The target was the cell wall-active antibiotic response 4TMS protein YvqF from Streptosporangiaceae, or possibly one domain of it.

Target sequence: MVKLQSIGGGLKRSGDWNVPRRLHIESAYGRVRLDLSRAVIRHTQVDIALYLAYGHATIIVPAGASANTDGVQSAWGRVSCKAPGRRRPGELHVQVTGELPYGRLLIRPART

Starting minibinder sequence: SLMRQFIRLFAKVLDALFGGNKKEAKKQAKKVAKLLSKDLKEEEIEEFFDEIEEAAKAKTKKDIVKKVKKAFHDVWEKYEEEKAENN

Here is the predicted structure of the unmutated complex.
């Protein structure tokens, strides 16, 4: 399990970074960008716990991956998931949970 | 974690001030002070309260957010400085 935290700074991961089975992200009003499309992922499921009070997060998943955001509590925030919700055997599934009181979350597949 | 509780309190202060409830905002600010109190001097806590009082005077939601961000940024920075000095 890996924690990434910053009160208001940027939290960015892209390229061939190693993605753990469980990732915890905490920010009050920062920007979060997690690009999984080129990442090294040794699991068929990745769990991302996201706590973002105010601000926005973007998670880019590999083509063919699925994602679920049902566990995200978004009182006044917004959650947009443009990846398929249904898990496909053998393909990556990204499970997102957490709290976005005024935060915004976009999950989208990588292009091309 | 301590950061997660801090983040939740940030949202609660915003919510209170967006609703014009200065009393509730002060209540939530006191919880921030309690959360960090073992590592903060009283003067640092009072600075935080002063900044929240200034945020409560703001006329727009944009200005409220700006001032609450500053207050929470400043108190967290002081907390980290004091914690490093105490270790």
């Amino acid at each position: 399990m890996v924690k990434l935290q910053s009160i208001g700074g940027g939290l960015k991961r892209s390229g061939d970074w190693n993605v753990p089975r469980r990732l915890h992200i905490e920010s009050a009003y920062g920007r979060v960008r997690l690009d999984l499309s080129r990442a090294v992922i040794r699991h068929t499921q990745v769990d991302i716990a996201l706590y973002l009070a105010y601000g926005h997060a973007t998670i880019i998943v590999p083509a063919g991956a699925s994602a679920n955001t049902d566990g995200v509590q978004s009182a006044w925030g917004r959650v947009s998931c443009k990846a398929p919700g249904r898990r496909r055997p053998g393909e990556l599934h990204v499970q997102v949970t957490g709290e976005l009181p005024y935060g915004r979350l976009l999950i989208r597949p990588a292009r091309t | 974690s301590l950061m997660r509780q801090f983040i939740r309190l940030f949202a609660k202060v915003l919510d209170a001030l967006f609703g014009g409830n200065k009393k509730e905002a002060k209540k939530q600010a006191k919880k921030v002070a309690k959360l960090l109190s073992k590592d903060l001097k009283e003067e640092e806590i009072e600075e935080f309260f002063d900044e929240i009082e200034e945020a409560a005077k703001a006329k727009t939601k944009k200005d409220i957010v700006k001032k609450v961000k500053k207050a929470f940024h400043d108190v967290w920075e002081k907390y980290e400085e004091e914690k490093a000095e105490n270790n």

All structures and binding changes described here were predicted by computation, and none was observed experimentally.

## Round 1: His73

The first swap was His73 to Ile, in the binder's fourth helix, where the histidine only grazed the target's Tyr29. Predicted binding was reduced, and the starting sequence remained the working design. The variant could not be placed reliably on the target. A rigid, β-branched side chain may have fitted poorly beside the tyrosine.

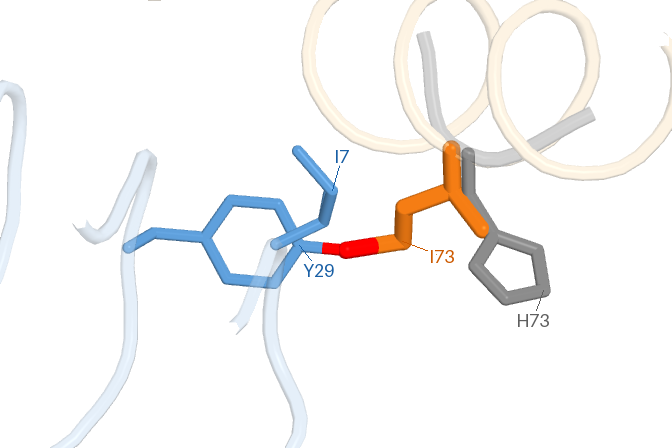
His73 to Ile beside the target's Ile7 and Tyr29, with the old side chain in gray, the new one in orange and target residues in blue. Dashes in these pictures mark polar contacts in a single prediction; only those that persist from model to model count as bonds in the text.

## Round 2: Ala11

In the binder's first helix, Ala11, which rested against the target's Pro101, was changed to Lys. The swap was computed to be unfavorable and was dropped. No dependable pose emerged, perhaps because a long, charged side chain could not occupy the small space against the proline ring.

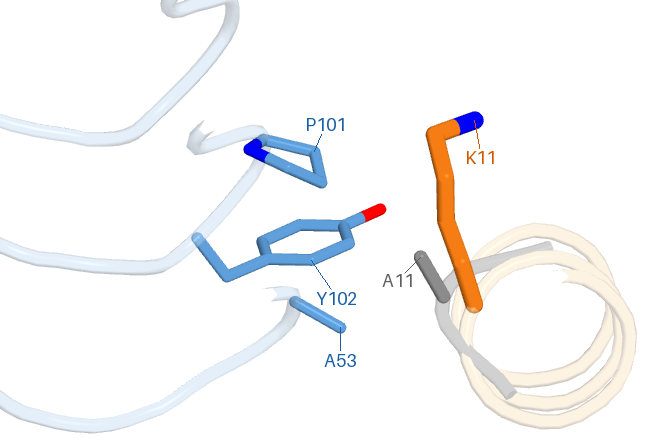
Ala11 to Lys, with the target's Ala53, Pro101 and Tyr102.

## Round 3: Arg4, Ile7 and Phe10

This round combined Arg4 to Tyr, Ile7 to Gln and Phe10 to Ile in the first helix. Arg4 had packed and hydrogen-bonded with the target's Tyr51, Ile7 had lain against target residues Glu26, Ser27, Ala28 and Ala53, and Phe10 had covered Ala28, Tyr29 and Ala53. The set was predicted to impair binding severely and was discarded. Its binding mode was uncertain. Making one central side chain polar and shrinking another plausibly weakened the hydrophobic contact, although no single swap could be blamed.

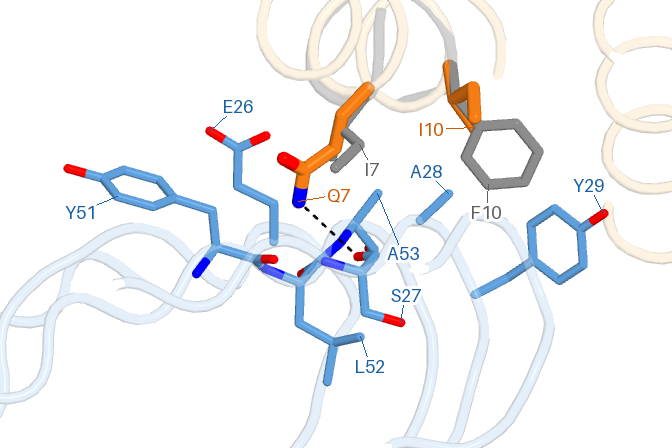
Ile7 to Gln and Phe10 to Ile, with target residues including Glu26, Ala28, Tyr29 and Ala53.

## Round 4: Met3

The binder's Met3, which contacted the target's Gln5 and Ile7, was replaced by Leu. Predicted binding was essentially unchanged, so methionine stayed. Leucine still met Gln5 but no longer reached the target's Ile7, suggesting that this contact contributed little.

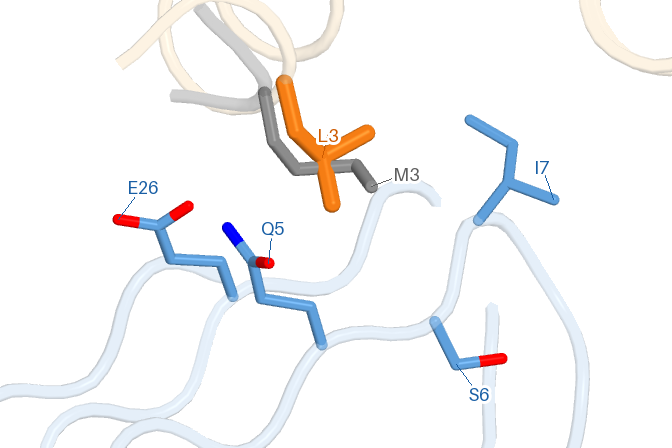
Met3 to Leu, with the target's Gln5, Ser6, Ile7 and Glu26.

## Round 5: Leu14

The next swap was Leu14 to Lys, at a first-helix position that leaned on the target's Tyr102. It was computed to be strongly unfavorable and was not retained. The complex could no longer be modelled with confidence. Leucine probably shielded the aromatic ring from water, whereas burying a charged amine there would be costly.

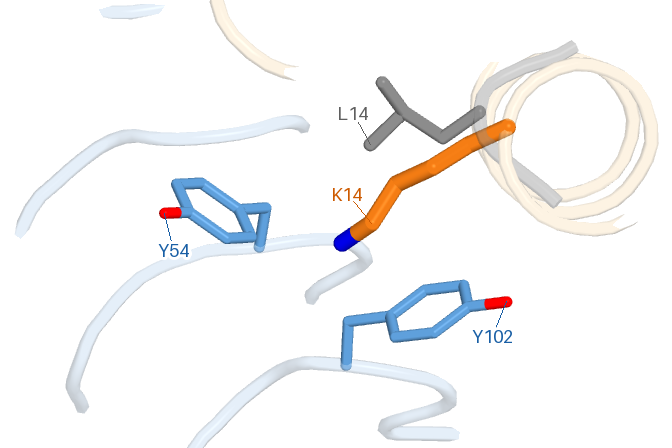
Leu14 to Lys, with the target's Tyr54 and Tyr102.

## Round 6: Arg4

Here Arg4 to Leu replaced the binder residue that both hydrogen-bonded to and lay against the target's Tyr51. Predicted binding was improved, and the variant became the working design. Leucine gave up the hydrogen bond but packed against both Tyr51 and Glu26 of the target. Nearby, the binder's Met3 gained the target's Ser6, while the binder's Ile7 lost the target's Ala53. A compact nonpolar group apparently suited the tyrosine better than a flexible, charged one.

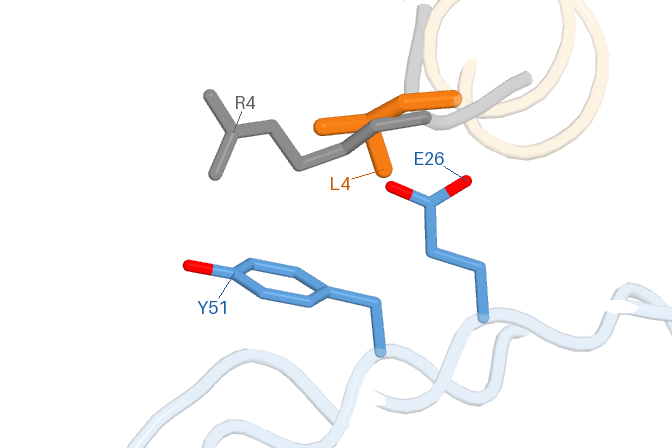
Arg4 to Leu, with the target's Glu26 and Tyr51.

## Round 7: Met3, Arg8 and Leu14

Met3 to Phe, Arg8 to Asn and Leu14 to Phe were introduced together. On the target, Met3 had touched Gln5, Ser6 and Ile7, Arg8 had formed a salt bridge with Glu99, and Leu14 had met Tyr102. Predicted binding was sharply reduced, and none was kept. Phe3 exchanged Ser6 for Glu26, and Asn8 scarcely reached Glu99. Phe14 contacted both Tyr54 and Tyr102, but the binder's Phe18 lost its hold on Tyr102. The missing salt bridge or crowding by the new rings could each have contributed.

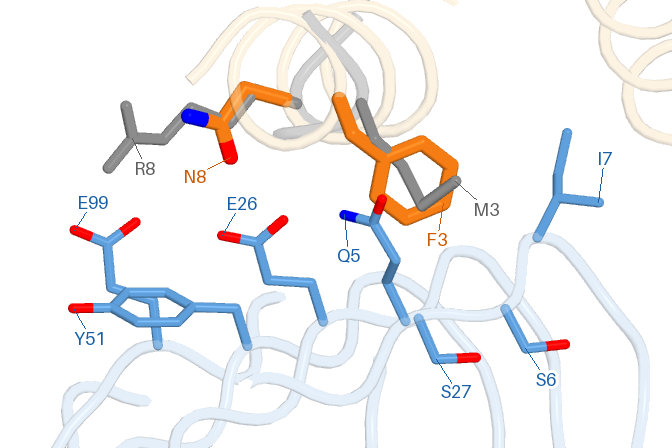
Met3 to Phe and Arg8 to Asn, with target residues including Gln5, Ile7, Glu26 and Glu99.

## Round 8: Arg8, Ala11 and Lys69

The swaps were Arg8 to Phe, Ala11 to Ser and, in the fourth helix, Lys69 to Arg. The original residues had engaged the target's Glu99, Pro101 and Tyr29, respectively. The combination was predicted to impair binding and was set aside. Ser11 and Arg69 preserved the packing of their predecessors, but Phe8 made only marginal contact with Glu99, and the binder's Met3 slipped off the target's Ser6. Loss of the charge pair was a likely cause, though it was not tested alone.

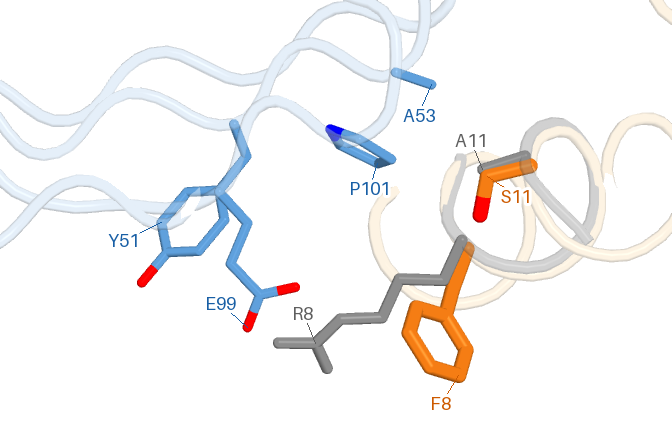
Ala11 to Ser and Arg8 to Phe, with the target's Tyr51, Ala53, Glu99 and Pro101.

## Round 9: Ile7, Arg8 and Phe10

This round joined Ile7 to Gln, Arg8 to Ala and Phe10 to Ile. In the working design, Ile7 covered the target's Glu26, Ser27 and Ala28, Arg8 paired with Glu99, and Phe10 spanned Ala28, Tyr29, Ala53 and Tyr54. The result was computed to be highly unfavorable, leaving the working design as it was. No trustworthy pose was found. The swaps at positions 7 and 10 were shared with round 3, which cast suspicion on that pair, although the salt bridge was also removed here.

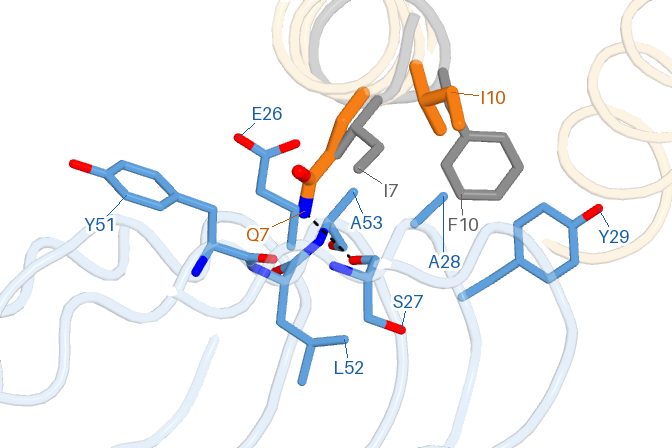
Ile7 to Gln and Phe10 to Ile, with target residues including Ser27, Ala28, Tyr29 and Ala53.

## Round 10: His73

The binder's His73, which in the working design made a backbone hydrogen bond with the target's Tyr29, was changed to Gly. This swap was predicted to improve binding and was carried forward. Glycine only brushed Tyr29, so added contact did not explain the gain. Taken with the isoleucine result, it suggested that bulk here hindered the helix from settling against the tyrosine.

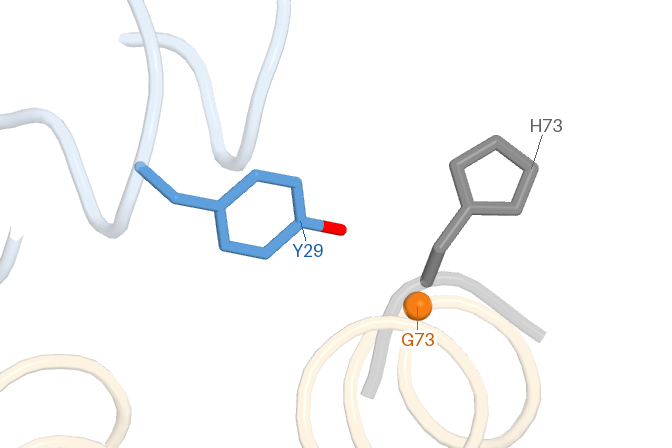
His73 to Gly, with the target's Tyr29.

## Round 11: Ser1, Ile7 and Leu14

Ser1 to Tyr, Ile7 to Lys and Leu14 to Val were made at once. The binder's N-terminal serine had hydrogen-bonded to the target's Glu26, its Ile7 had sat on Glu26, Ser27 and Ala28, and its Leu14 now lay against Tyr54. Predicted binding was greatly reduced, and the swaps were abandoned. The variant had no well-defined position on the target. A charge in the middle of the packed surface was a plausible cause, but the other swaps may also have mattered.

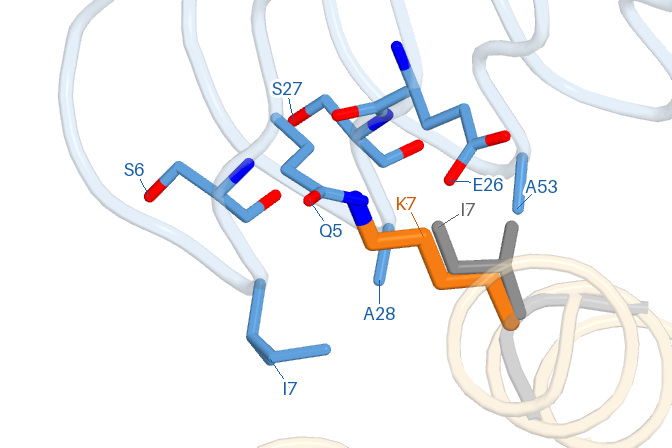
Ile7 to Lys, with the variant laid onto the earlier design's pose, near target residues including Glu26, Ser27, Ala28 and Ala53.

## Round 12: Phe6

Phe6 to Tyr added a hydroxyl to a first-helix ring that rested on the target's Ile7. The swap was predicted to impair binding markedly, and phenylalanine stayed. Tyrosine kept the same contact, so the contacts offered no explanation. The hydroxyl may have been poorly accommodated in nonpolar surroundings.

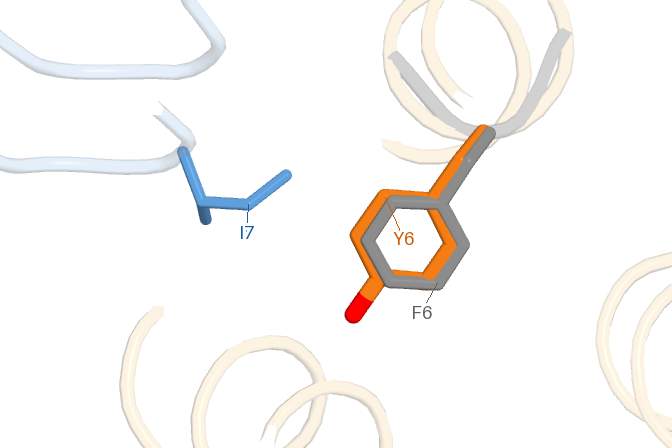
Phe6 to Tyr, with the target's Ile7.

## Round 13: Leu4, Ile7 and Lys69

The binder received Leu4 to Lys, Ile7 to Arg and Lys69 to Arg. Leu4 had packed against the target's Tyr51 and Ile7 against Glu26, Ser27 and Ala28, while Lys69 had lain along Tyr29 and made a backbone hydrogen bond with it. Together they were computed to be very unfavorable and were not adopted.

Arg7 kept the isoleucine's contacts, reached Tyr51 and formed salt bridges with the target's Glu26 and Glu99, while the binder's Met3 gained Glu26. However, Lys4 left Tyr51 and only skimmed Glu26, and Arg69 kept its packing without the hydrogen bond. The binder's Ser1 and Ala11 also lost their respective links to Glu26 and Pro101. The new charge pairs apparently could not offset the cost of burying charge and disturbing neighboring contacts.

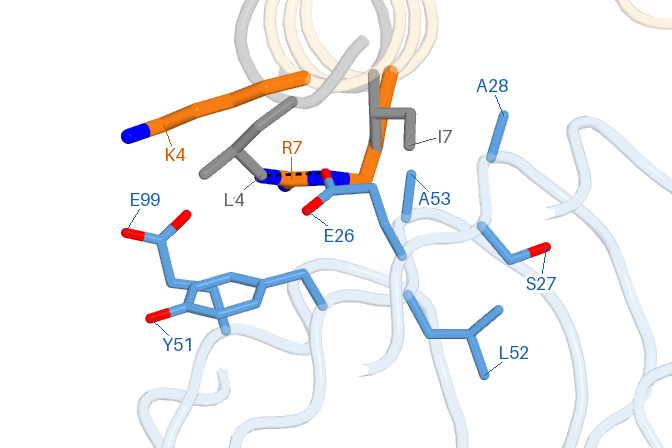
Ile7 to Arg and Leu4 to Lys, with target residues including Glu26, Ala28, Tyr51 and Glu99.

## Round 14: Leu4

Leu4 to Met altered the binder side chain seated on the target's Tyr51. Predicted binding was reduced, so leucine was retained. Methionine packed against the target's Glu26 instead, and the binder's Ser1 moved its hydrogen bond from Glu26 to Gln5. The binder's Ile7 picked up the target's Ile7 and Tyr51. Hydrophobicity alone thus seemed insufficient at position 4, where leucine's branched shape probably fitted the tyrosine better.

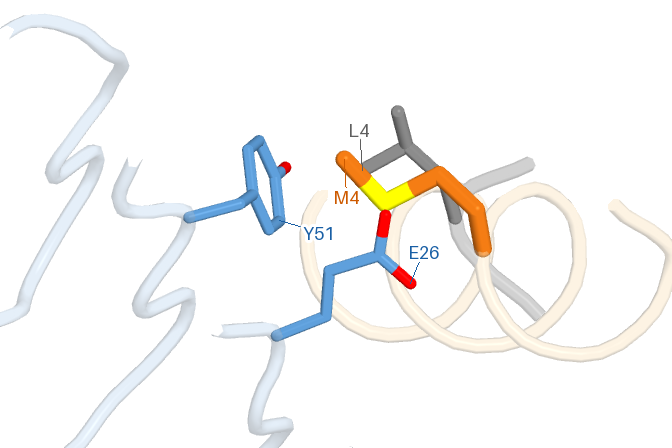
Leu4 to Met, with the target's Glu26 and Tyr51.

## Round 15: Asn21

Asn21, a binder loop residue with no persistent target contact, was changed to Asp. The swap was computed to be about neutral and was not taken up. Aspartate likewise stayed clear of the target, which probably explained why its charge mattered little.

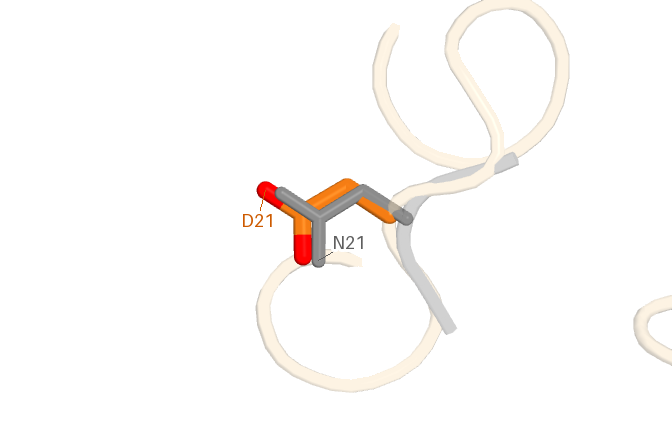
Asn21 to Asp, with no target residue near enough to be drawn.

## Round 16: Leu2, Phe6 and Gly19

Leu2 to Ile, Phe6 to Leu and Gly19 to Ala all fell in the first helix. Of the original residues, only Phe6 had steadily touched the target, at its Ile7. Predicted binding was improved, and the variant became the working design. None of the new side chains made lasting target contact, but the binder's Ile7 gained the target's Tyr51 and Ala53. Less bulk at position 6 may have let the helix seat more closely, or alanine may have stabilized it, but the effects could not be separated.

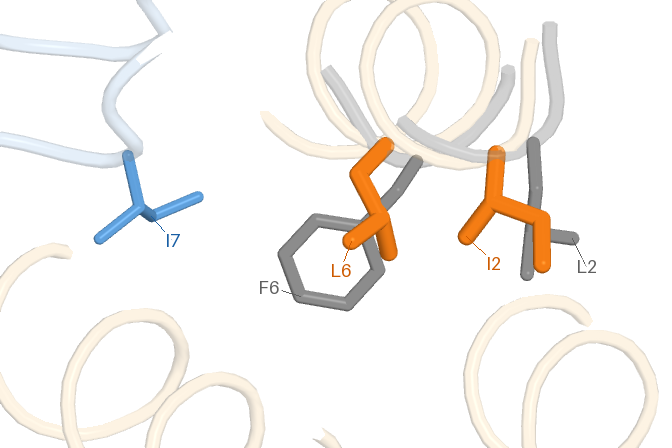
Phe6 to Leu and Leu2 to Ile, with the target's Ile7.

## What the predictions favored

The best design came from round 16 and carried Leu2 to Ile, Arg4 to Leu, Phe6 to Leu, Gly19 to Ala and His73 to Gly. Its predicted binding was greatly improved over the start, and its interface was modelled with confidence.

Final sequence: SIMLQLIRLFAKVLDALFAGNKKEAKKQAKKVAKLLSKDLKEEEIEEFFDEIEEAAKAKTKKDIVKKVKKAFGDVWEKYEEEKAENN

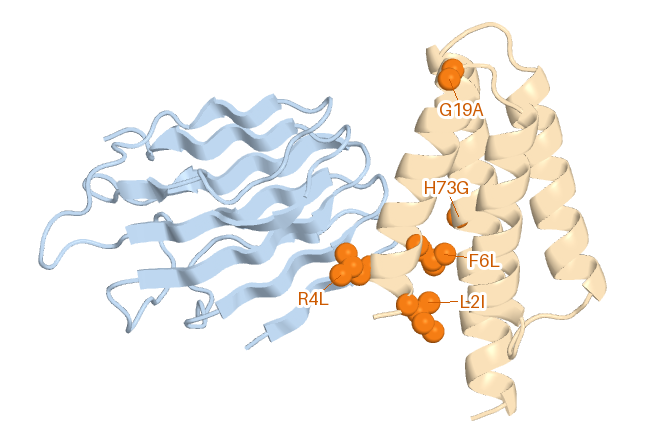
The whole final complex, with the target in pale blue, the binder in pale orange and side chains that differ from the start as orange spheres.

The predictions favored a largely nonpolar first-helix face laid across the target's strands and tyrosine-rich loops. At its center, the binder's Ile7 covered the target's Glu26 to Ala28, Tyr51 and Ala53, and Phe10 covered Ala28, Tyr29, Ala53 and Tyr54, although neither was varied alone. Single swaps supported leucine at position 4 against Tyr51, a small residue at 11 against Pro101, and leucine over lysine at 14 beside Tyr102. Position 3 accepted methionine or leucine.

Polar links flanked this face, joining the binder's Ser1, Arg8 and Asp15 to the target's Glu26, Glu99 and Tyr102, respectively, with Phe18 also resting on Tyr102. From the fourth helix, Val65 met the target's Tyr54, Lys69 met Tyr29 and Tyr54, and Trp76 met the target's Ile7, while glycine was preferred at 73.

The predictions argued against lysine at binder positions 11 and 14, tyrosine at 6, methionine at 4 and isoleucine at 73. On the weaker evidence of combined swaps, they also discouraged removing Arg8, shrinking Phe10 or placing a polar or charged residue at 7, even one able to form new salt bridges.